# Editing an antibody Fv against a Treponema helix-turn-helix protein

The target was a DNA-binding helix-turn-helix protein from Treponema phagedenis.

Target sequence: MSDEFYNFSEILAKNLKRLRRRENISQMELALRANLSTTFINSIENQQRWVSPSTLSKLAKSLQAYPHELFLSDDAPQNTFTGNSEHQHMITELRDILEKYT

Starting Fv, numbered sequentially along each chain: VH: QVQLVQSGAEVKKPGSSVKVSCKTSGGTFSSYPINWVRQAPGQGPEWMGRVNAFWDIINYAQKFQGRITITADKSTSTAYMELSSLTSEDTAIYYCARQDVYGYVTGLAYWGQGTLVTVSS VL: QSVLTQPPSASGTPGQRVTISCSGSSSNIGSRDVNWYQHLPGTAPKLLMSSNDERASGVPARFSGSKSGTSASLAISGLRSEDEADYYCASNDSSLDGAVFGGGTKLTVL

The predicted pose of the binder on its target:
């Protein structure tokens, strides 16, 4: 059988790119906010470096995100049509509710 | 569904201050910055600033630095924007707005109904 | 003055294709995503396009967006009378460290 473990480097990289796009900033701007090098941010986004707990906190704060948002697993289907934002909104609302009670 | 409900219209004299409220429902208040945008008659929108209630981070547009104060009250899920030293040029509709959580949308997906502030003598 | 430059007006007849331009600089459109808003009088702005070319929820496929260099464009094909509105482009500006908007384009459907 194929490998069934989670690739946490891929999960973090995907979410870091997503959250950086949501904030609409460059890797360099994120690095400046987090007091990290641009090269280090790029290495995380290319799955070449892992991070310390303190670095995770800096990244979440710099992206103005809850820390758990750095580790959201695959959510909506990857290759679905772009037009189903109602499903995306529903998933988002459910996630927000669950966060409140966890 | 996320909703942003603002306080009602206000008429103010030059030199005074106005404080507009923005209450959120249908989502987590602290997860996303609440942004303030105004639009004066015949002009494009202007971003004024934002507050992230989770991290206690506030950012102000340079144009308003020194006379704008943005705050948040987690217990009531309400953000506030106060603008001081009003002039007739501050007559505008003031909006609160925020992004979608999902992060595939870079723009402001949710908007309040707007608060008309009229500054006249 | 608006940071992003749009033509103040545009017009077309039903069924035509209309484009609305948005001009910026390397500190905004040249390095950041562009969003488009539709604004009907008496209502709040509505997010129309995000991330340069992604339609927001419920936006018909006849709306499309693009960006090239420091400029962006909104295209509306199959123009309808309900498309008569103000249209604003927006982005983030690294020099101003915040959101920036265009002055708006009033679209008239003849």
């Amino acid at each position: 059988m194929s490998d069934e473990f989670y690739n946490f480097s891929e999960i973090l990289a995907k979410n870091l790119k997503r959250l950086r796009r949501r904030e609409n900033i460059s890797q360099m701007e994120l690095a400046l906010r987090a007091n990290l090098s641009t090269t280090f941010i790029n290495s995380i986004e290319n799955q070449q470096r892992w991070v310390s707990p303190s670095t995770l906190s800096k990244l979440a704060k710099s992206l103005q995100a809850y820390p758990h948002e750095l580790f959201l697993s695959d959510d909506a289907p990857q290759n679905t049509f772009t037009g189903n934002s109602e499903h995306q909104h529903m998933i988002t609302e459910l996630r927000d509710i669950l966060e409140k009670y966890t | 569904q996320v909703q942003l409900v603002q306080s009602g219209a206000e008429v103010k004299k030059p030199g005074s201050s106005v404080k507009v409220s923005c209450k959120t429902s249908g989502g987590t208040f602290s997860s996303y910055p609440i942004n303030w945008v105004r639009q004066a008659p015949g002009q494009g929108p202007e971003w004024m600033g934002r507050v992230n209630a989770f991290w206690d981070i506030i950012n102000y547009a340079q144009k308003f630095q020194g006379r704008i104060t943005i705050t948040a009250d987690k217990s009531t899920s309400t953000a506030y924007m106060e603008l001081s030293s009003l002039t007739s040029e501050d007559t505008a509709i003031y909006y609160c707005a925020r992004q979608d959580v999902y992060g595939y949308v870079t723009g402001l997906a949710y908007w309040g109904q707007g608060t008309l502030v009229t500054v006249s003598s | 003055q608006s940071v992003l430059t749009q033509p103040p007006s545009a017009s077309g007849t039903p069924g035509q294709r209309v484009t609305i331009s948005c001009s910026g600089s390397s500190s905004n459109i040249g390095s950041r995503d562009v969003n488009w808003y539709q604004h009907l009088p008496g209502t709040a702005p509505k997010l129309l396009m995000s991330s340069n070319d992604e339609r927001a929820s419920g936006v018909p496929a006849r709306f499309s967006g693009s960006k090239s260099g420091t400029s962006a464009s909104l295209a509306i094909s199959g123009l309808r009378s309900e498309d008569e509105a103000d249209y604003y482009c927006a982005s983030n500006d690294s020099s101003l460290d915040g959101a920036v908007f265009g002055g708006g384009t009033k679209l008239t459907v003849l």

All structures and outcomes here came from a prediction model's assessment of the interface, and none was measured.

The first variant combined VH D100L with VL N92H. VH Asp100, in CDR-H3, grazed the target's Arg22, while VL Asn92, in CDR-L3, lay against the target's Asn24 and hydrogen-bonded to its backbone. Predicted affinity fell sharply. The model could not place this variant reliably, so its contacts offered no explanation, and both edits were dropped.

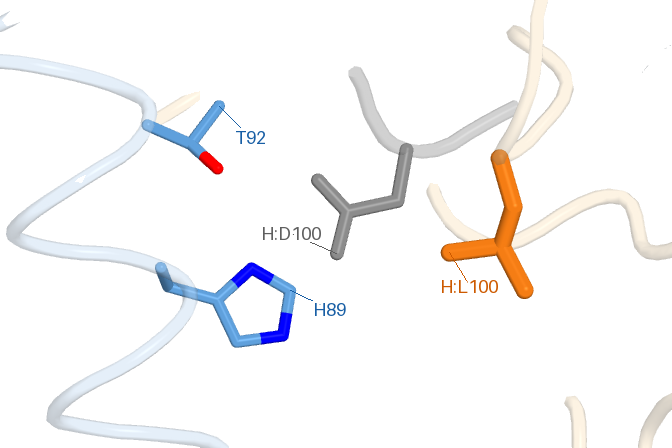
VH D100L laid onto the earlier pose near the target's His89 and Thr92, with the old side chain gray, the new one orange and target residues blue. These views use one predicted model apiece and draw its polar contacts as dashes; the text follows the consensus of the predictions, so the two can differ.

VL D97Y replaced a CDR-L3 aspartate that sat near another negative charge, the target's Glu29. The modelled interface was about as good as before, and the starting design remained the baseline. The tyrosine only brushed Glu29, suggesting that there was little to gain from relieving the repulsion.

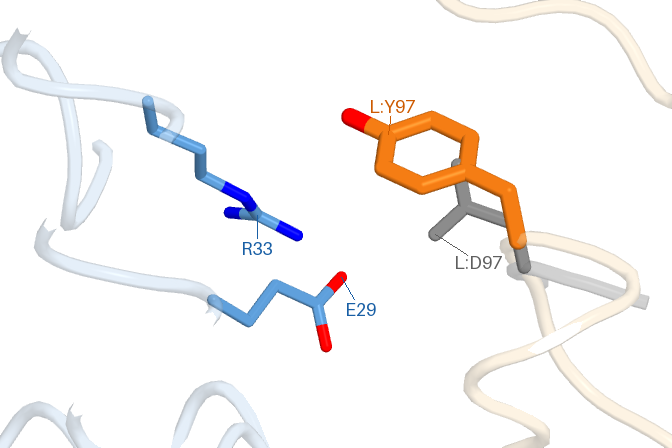
VL D97Y with the target's Glu29 and Arg33.

Next came VH F54Y/VL S51Q. VH Phe54, in CDR-H2, rested on the target's Tyr66 and Pro67, and VL Ser51, in CDR-L2, scarcely reached the target's Arg21. This variant was a better predicted binder and became the baseline. VH Tyr54 kept both packing partners, while the longer VL Gln51 lay against Arg21 and hydrogen-bonded to it. The pose shifted, moving VH Thr106 from the target's Arg21 to Arg22 and costing some CDR-H2 contacts. The new hydrogen bond was a plausible source of the gain, though neither edit was tested alone.

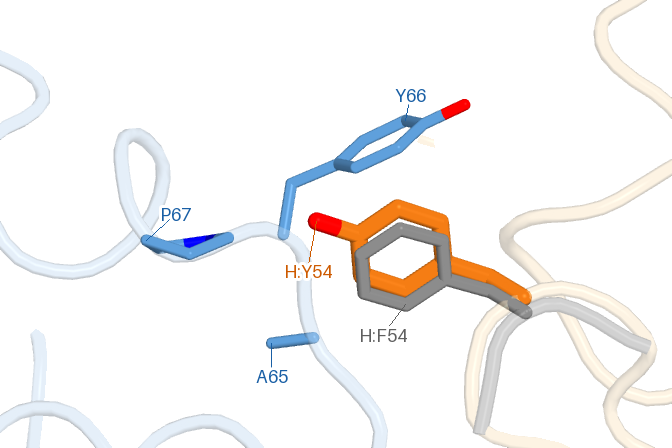
VH F54Y with the target's Ala65, Tyr66 and Pro67.

VH Q99H changed a CDR-H3 glutamine that hydrogen-bonded to the backbone of the target's Arg22. Predicted affinity rose, and the edit was kept. In an adjusted pose, the histidine packed against Arg22 without that bond. A flat ring may have suited this arginine better than a flexible amide did.

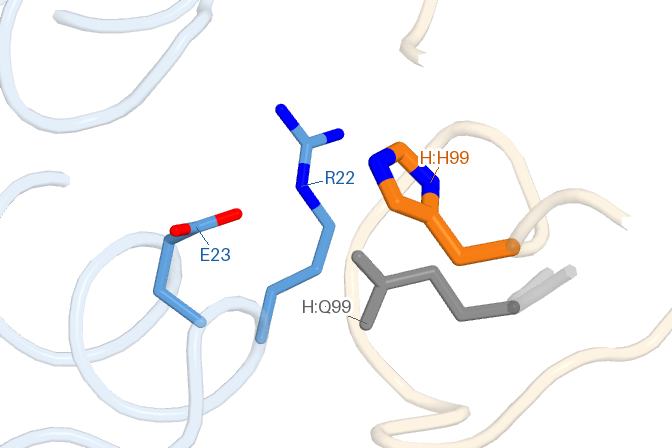
VH Q99H beside the target's Arg22 and Glu23.

VH H99E/VL Q51S altered two residues that leaned on the target's arginines, VH His99 on Arg22 and VL Gln51 on Arg21. The result was far inferior by the score and was discarded. VH Glu99 kept the packing and added a salt bridge to Arg22, but VL Ser51 hardly met Arg21, and VH Val101 lost its backbone hydrogen bond to Arg22. The new charge pair apparently could not make up for what was given away.

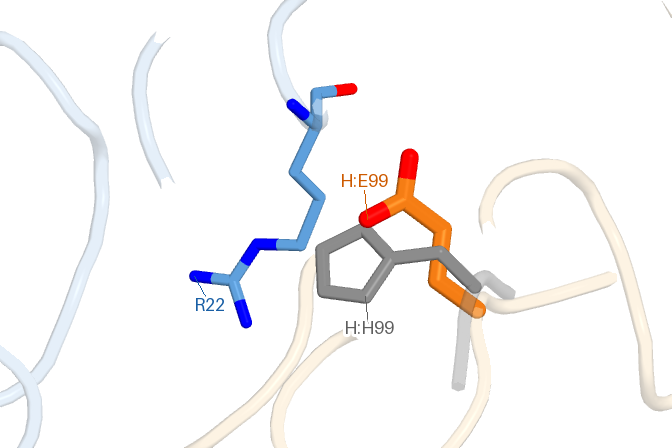
VH H99E at the target's Arg22, with the old binder laid onto the new pose.

In VH T106D/VL D33N, the CDR-H3 threonine being replaced touched the target's Arg22. VL Asp33, in CDR-L1, formed a salt bridge with the target's Arg21 and bonded through its own backbone to the target's Asn24. The modelled interface deteriorated badly, so the baseline stood. VH Asp106 still touched Arg22 and VL Asn33 kept the backbone bond, but the salt bridge vanished, the pose moved and VL Gln51 stopped packing against Arg21. A looser hold on that arginine was a likely cause, although the new VH charge may also have hurt.

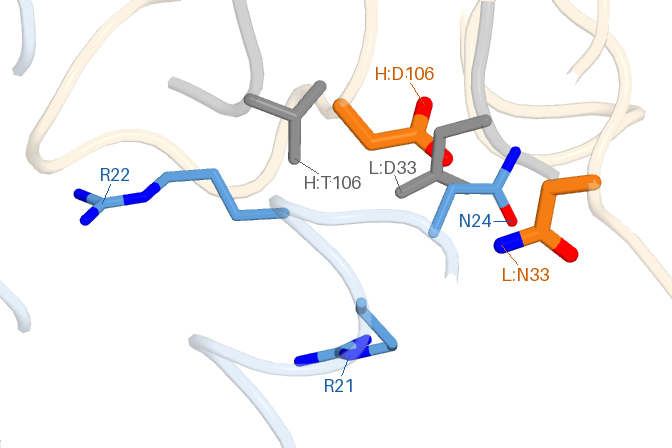
VH T106D/VL D33N with the target's Arg21, Arg22 and Asn24.

VH D100R/VL R32K reversed the charge of VH Asp100, still at the fringe of the target's Arg22, and shortened a basic side chain in CDR-L1. VL Arg32 had contacted the target's Asn24 and Ile25 and hydrogen-bonded to the Asn24 backbone. The variant was expected to be a stronger binder and took over as the baseline. VL Lys32 kept the Asn24 contacts, left Ile25 and formed a salt bridge with the target's Glu29, while VH Arg100 remained marginal. As the pose shifted, VL Asp97 no longer sat close to Glu29, though VH Asn52 lost packing with the target's Gln64 and VH Tyr102 lost a backbone bond to the target's Arg18. Better charge pairing around Glu29 may have helped, but the two edits could not be separated.

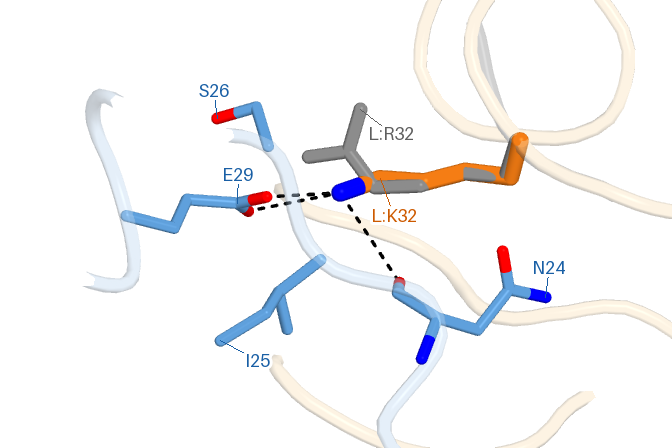
VL R32K with the target's Asn24, Ile25, Ser26 and Glu29, the old binder overlaid on the new pose.

VH S31G/Y104F trimmed two side chains. VH Ser31, in CDR-H1, lay against the target's Tyr66, and VH Tyr104, in CDR-H3, packed against the target's Arg18 and hydrogen-bonded to its Asp74. Predicted affinity was essentially unchanged, and neither edit was kept. VH Gly31 bonded to Tyr66 through its backbone, while VH Phe104 moved to the target's Asn79, Thr80 and Phe81. Fresh packing elsewhere, including VH Tyr102 on the target's Arg95, may have offset the losses.

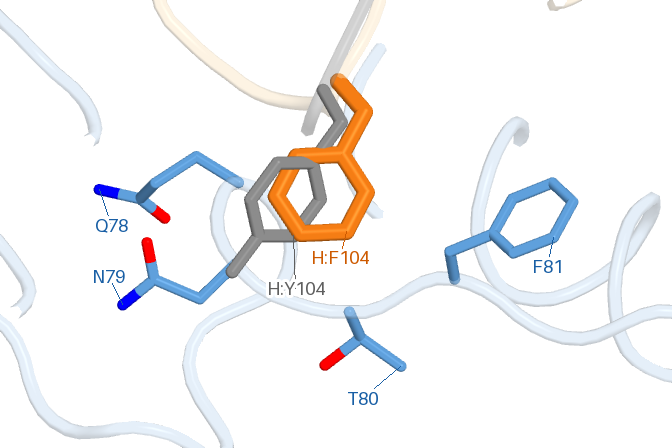
VH Y104F with the target's Gln78, Asn79, Thr80 and Phe81, the old binder overlaid on the new pose.

VH Y54R exchanged the ring resting on the target's Tyr66 and Pro67 for a long, charged chain. This made a much poorer predicted binder, which was set aside. The arginine retained only Tyr66, and neighboring VH Trp55 lost its contact with the target's Ala60 and its bond to the Ala65 backbone. Contacts gained elsewhere did not compensate. Since phenylalanine and tyrosine had both covered this patch, it probably favored an aromatic ring.

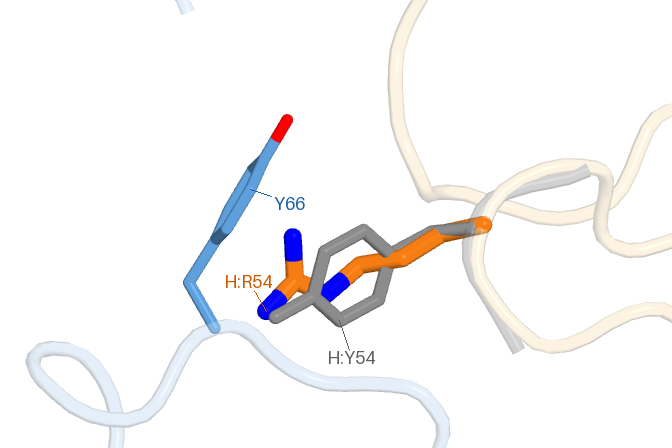
VH Y54R at the target's Tyr66, with the old binder laid onto the new pose.

VH G27D/V101P involved a CDR-H1 glycine that skimmed the target's Glu99 and a CDR-H3 valine whose backbone now hydrogen-bonded to the target's Arg18. Predicted affinity fell, leaving the baseline in place. Neither new residue held a steady contact, and in the altered pose VH His99 came off the target's Arg22 while VL Gln51 lost its bond to the target's Arg21. Proline restricts the backbone and lacks an amide hydrogen, so it may have distorted the loop.

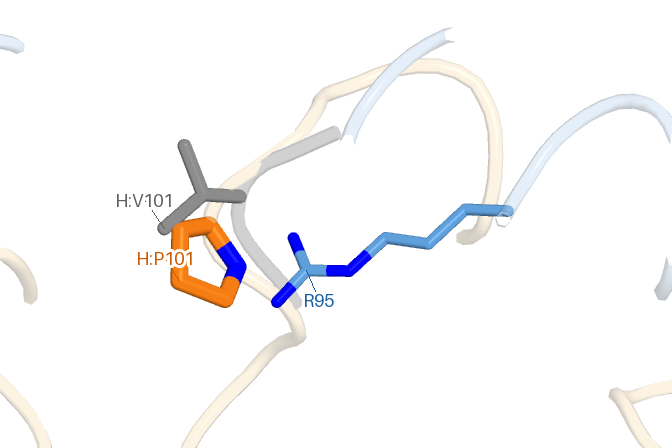
VH V101P near the target's Arg95, the old binder overlaid on the new pose.

VH Y102D/VL N92Y removed a CDR-H3 ring from the target's Leu72 and replaced the asparagine bonded to the backbone of the target's Asn24. The pair was inferior by the score and was not adopted. The pose changed, and VH Asp102 found no lasting partner. VL Tyr92 touched the target's Asn24 and Ile25 but made no hydrogen bond. Losing either the hydrophobic contact or the bond could have explained the decline.

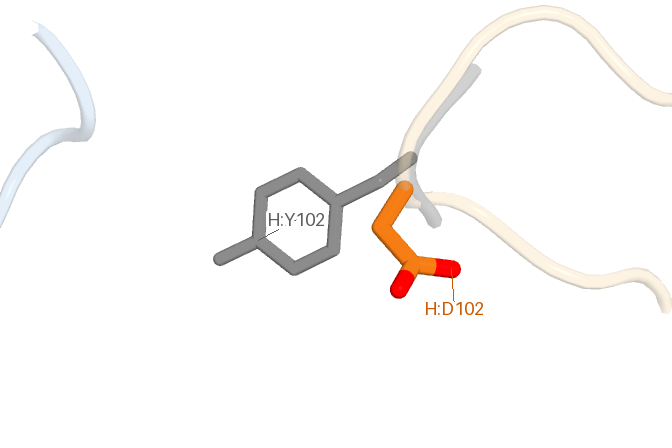
VH Y102D with the old binder laid onto the new pose and no target residue near enough to draw.

VL D97Y was then tried on the current baseline, where the aspartate only grazed the target's Arg33. Predicted affinity again held level, and the aspartate stayed. The tyrosine made no consistent contact, as might be expected at the rim of an interface.

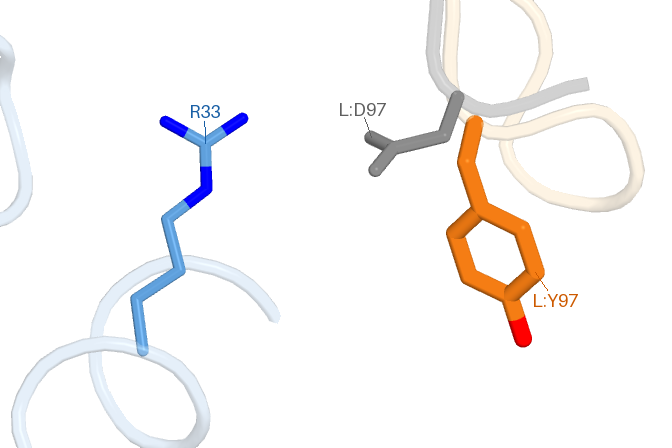
VL D97Y near the target's Arg33.

VL Q51H replaced the glutamine that both packed against and hydrogen-bonded to the target's Arg21. The modelled interface deteriorated, so glutamine was retained. Histidine preserved the packing but not the bond. With no other edit involved, this suggested that the bond mattered, and that glutamine had the reach and flexibility to make it.

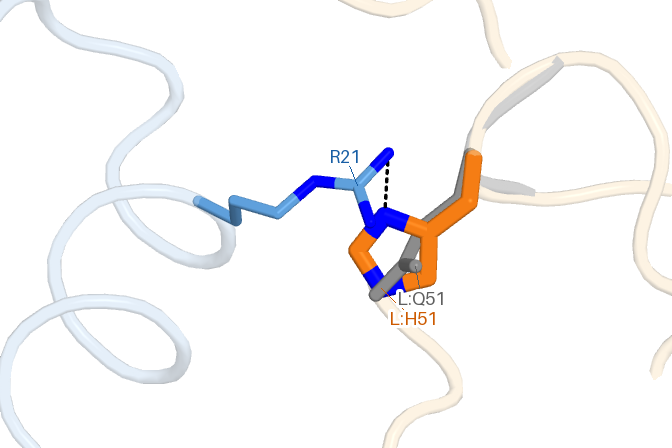
VL Q51H at the target's Arg21, the old binder overlaid on the new pose.

VH T106V/VL D33Y revisited the threonine on the target's Arg22 and the aspartate paired with the target's Arg21. It was expected to be a weaker binder and was dropped. VH Val106 kept its packing, and VL Tyr33 lay against the target's Arg21 and Asn24 with the backbone bond intact. However, the salt bridge was gone, and VH Tyr104 no longer packed against the target's Arg18. Both variants lacking the VL Asp33 charge had thus declined, though each also changed VH Thr106.

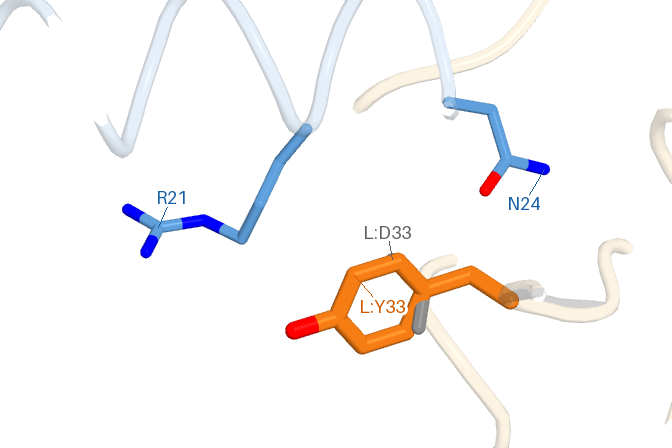
VL D33Y with the target's Arg21 and Asn24, the old binder overlaid on the new pose.

VH Y104F/VL D97Y took the hydroxyl from the tyrosine contacting the target's Arg18 and Asp74, and replaced the aspartate near the target's Arg33. Predicted affinity fell, and the baseline stood. VH Phe104 packed against the target's Arg18, Pro77 and Arg95 but lost the Asp74 hydrogen bond, while VL Tyr97 had no steady partner. Because VL D97Y alone had been neutral, the missing hydroxyl was the likelier cause, although its loss had been tolerated alongside VH S31G.

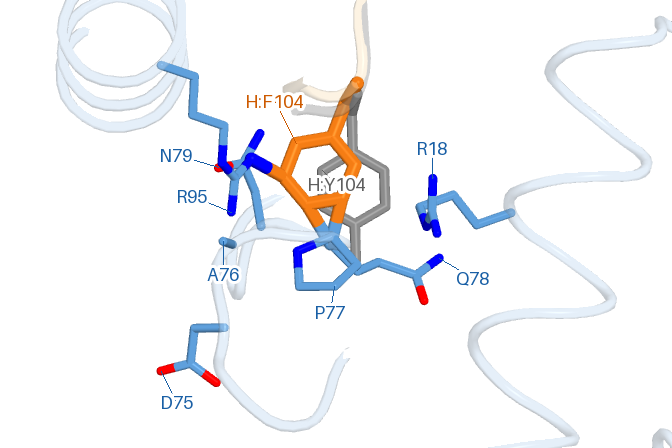
VH Y104F among target residues including Arg18, Pro77 and Arg95, the old binder overlaid on the new pose.

The best design overall carried VH F54Y/Q99H/D100R and VL R32K/S51Q. It was a far better predicted binder than the start, with an interface modelled at moderate confidence.

Final sequence: VH: QVQLVQSGAEVKKPGSSVKVSCKTSGGTFSSYPINWVRQAPGQGPEWMGRVNAYWDIINYAQKFQGRITITADKSTSTAYMELSSLTSEDTAIYYCARHRVYGYVTGLAYWGQGTLVTVSS VL: QSVLTQPPSASGTPGQRVTISCSGSSSNIGSKDVNWYQHLPGTAPKLLMSQNDERASGVPARFSGSKSGTSASLAISGLRSEDEADYYCASNDSSLDGAVFGGGTKLTVL

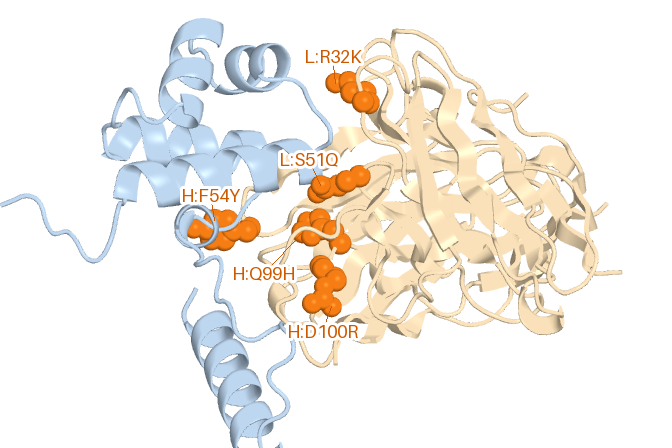
The whole final complex, with the target pale blue, the binder pale orange and side chains that differ from the start as orange spheres.

The predictions favored a binder that held two parts of this target. At one, an aromatic ring at VH 54 covered the target's Tyr66 and Pro67. Around it, residues that were never edited completed the patch: VH Trp55 and Ile57 supplied packing, and VH Asn52 and Asn59 hydrogen-bonded to the target's Gln64. At the other, the target's Arg21 was best served by an acid at VL 33 and a glutamine at VL 51, and its Arg22 by a histidine at VH 99. VL Lys32 and Asn92 bonded to the backbone of the target's Asn24, with the lysine also pairing with the target's Glu29. VH Tyr102 and Tyr104 extended the contact to the target's Leu72 and Asp74.

The predictions disfavored arginine at VH 54 and histidine at VL 51. Less certainly, because the edits came in pairs, they argued against neutralizing VL Asp33, putting a ring at VL 92, proline at VH 101, and acids at VH 99, 102 or 106, despite the target's nearby arginines. Tyrosine at the peripheral VL 97 brought no predicted benefit.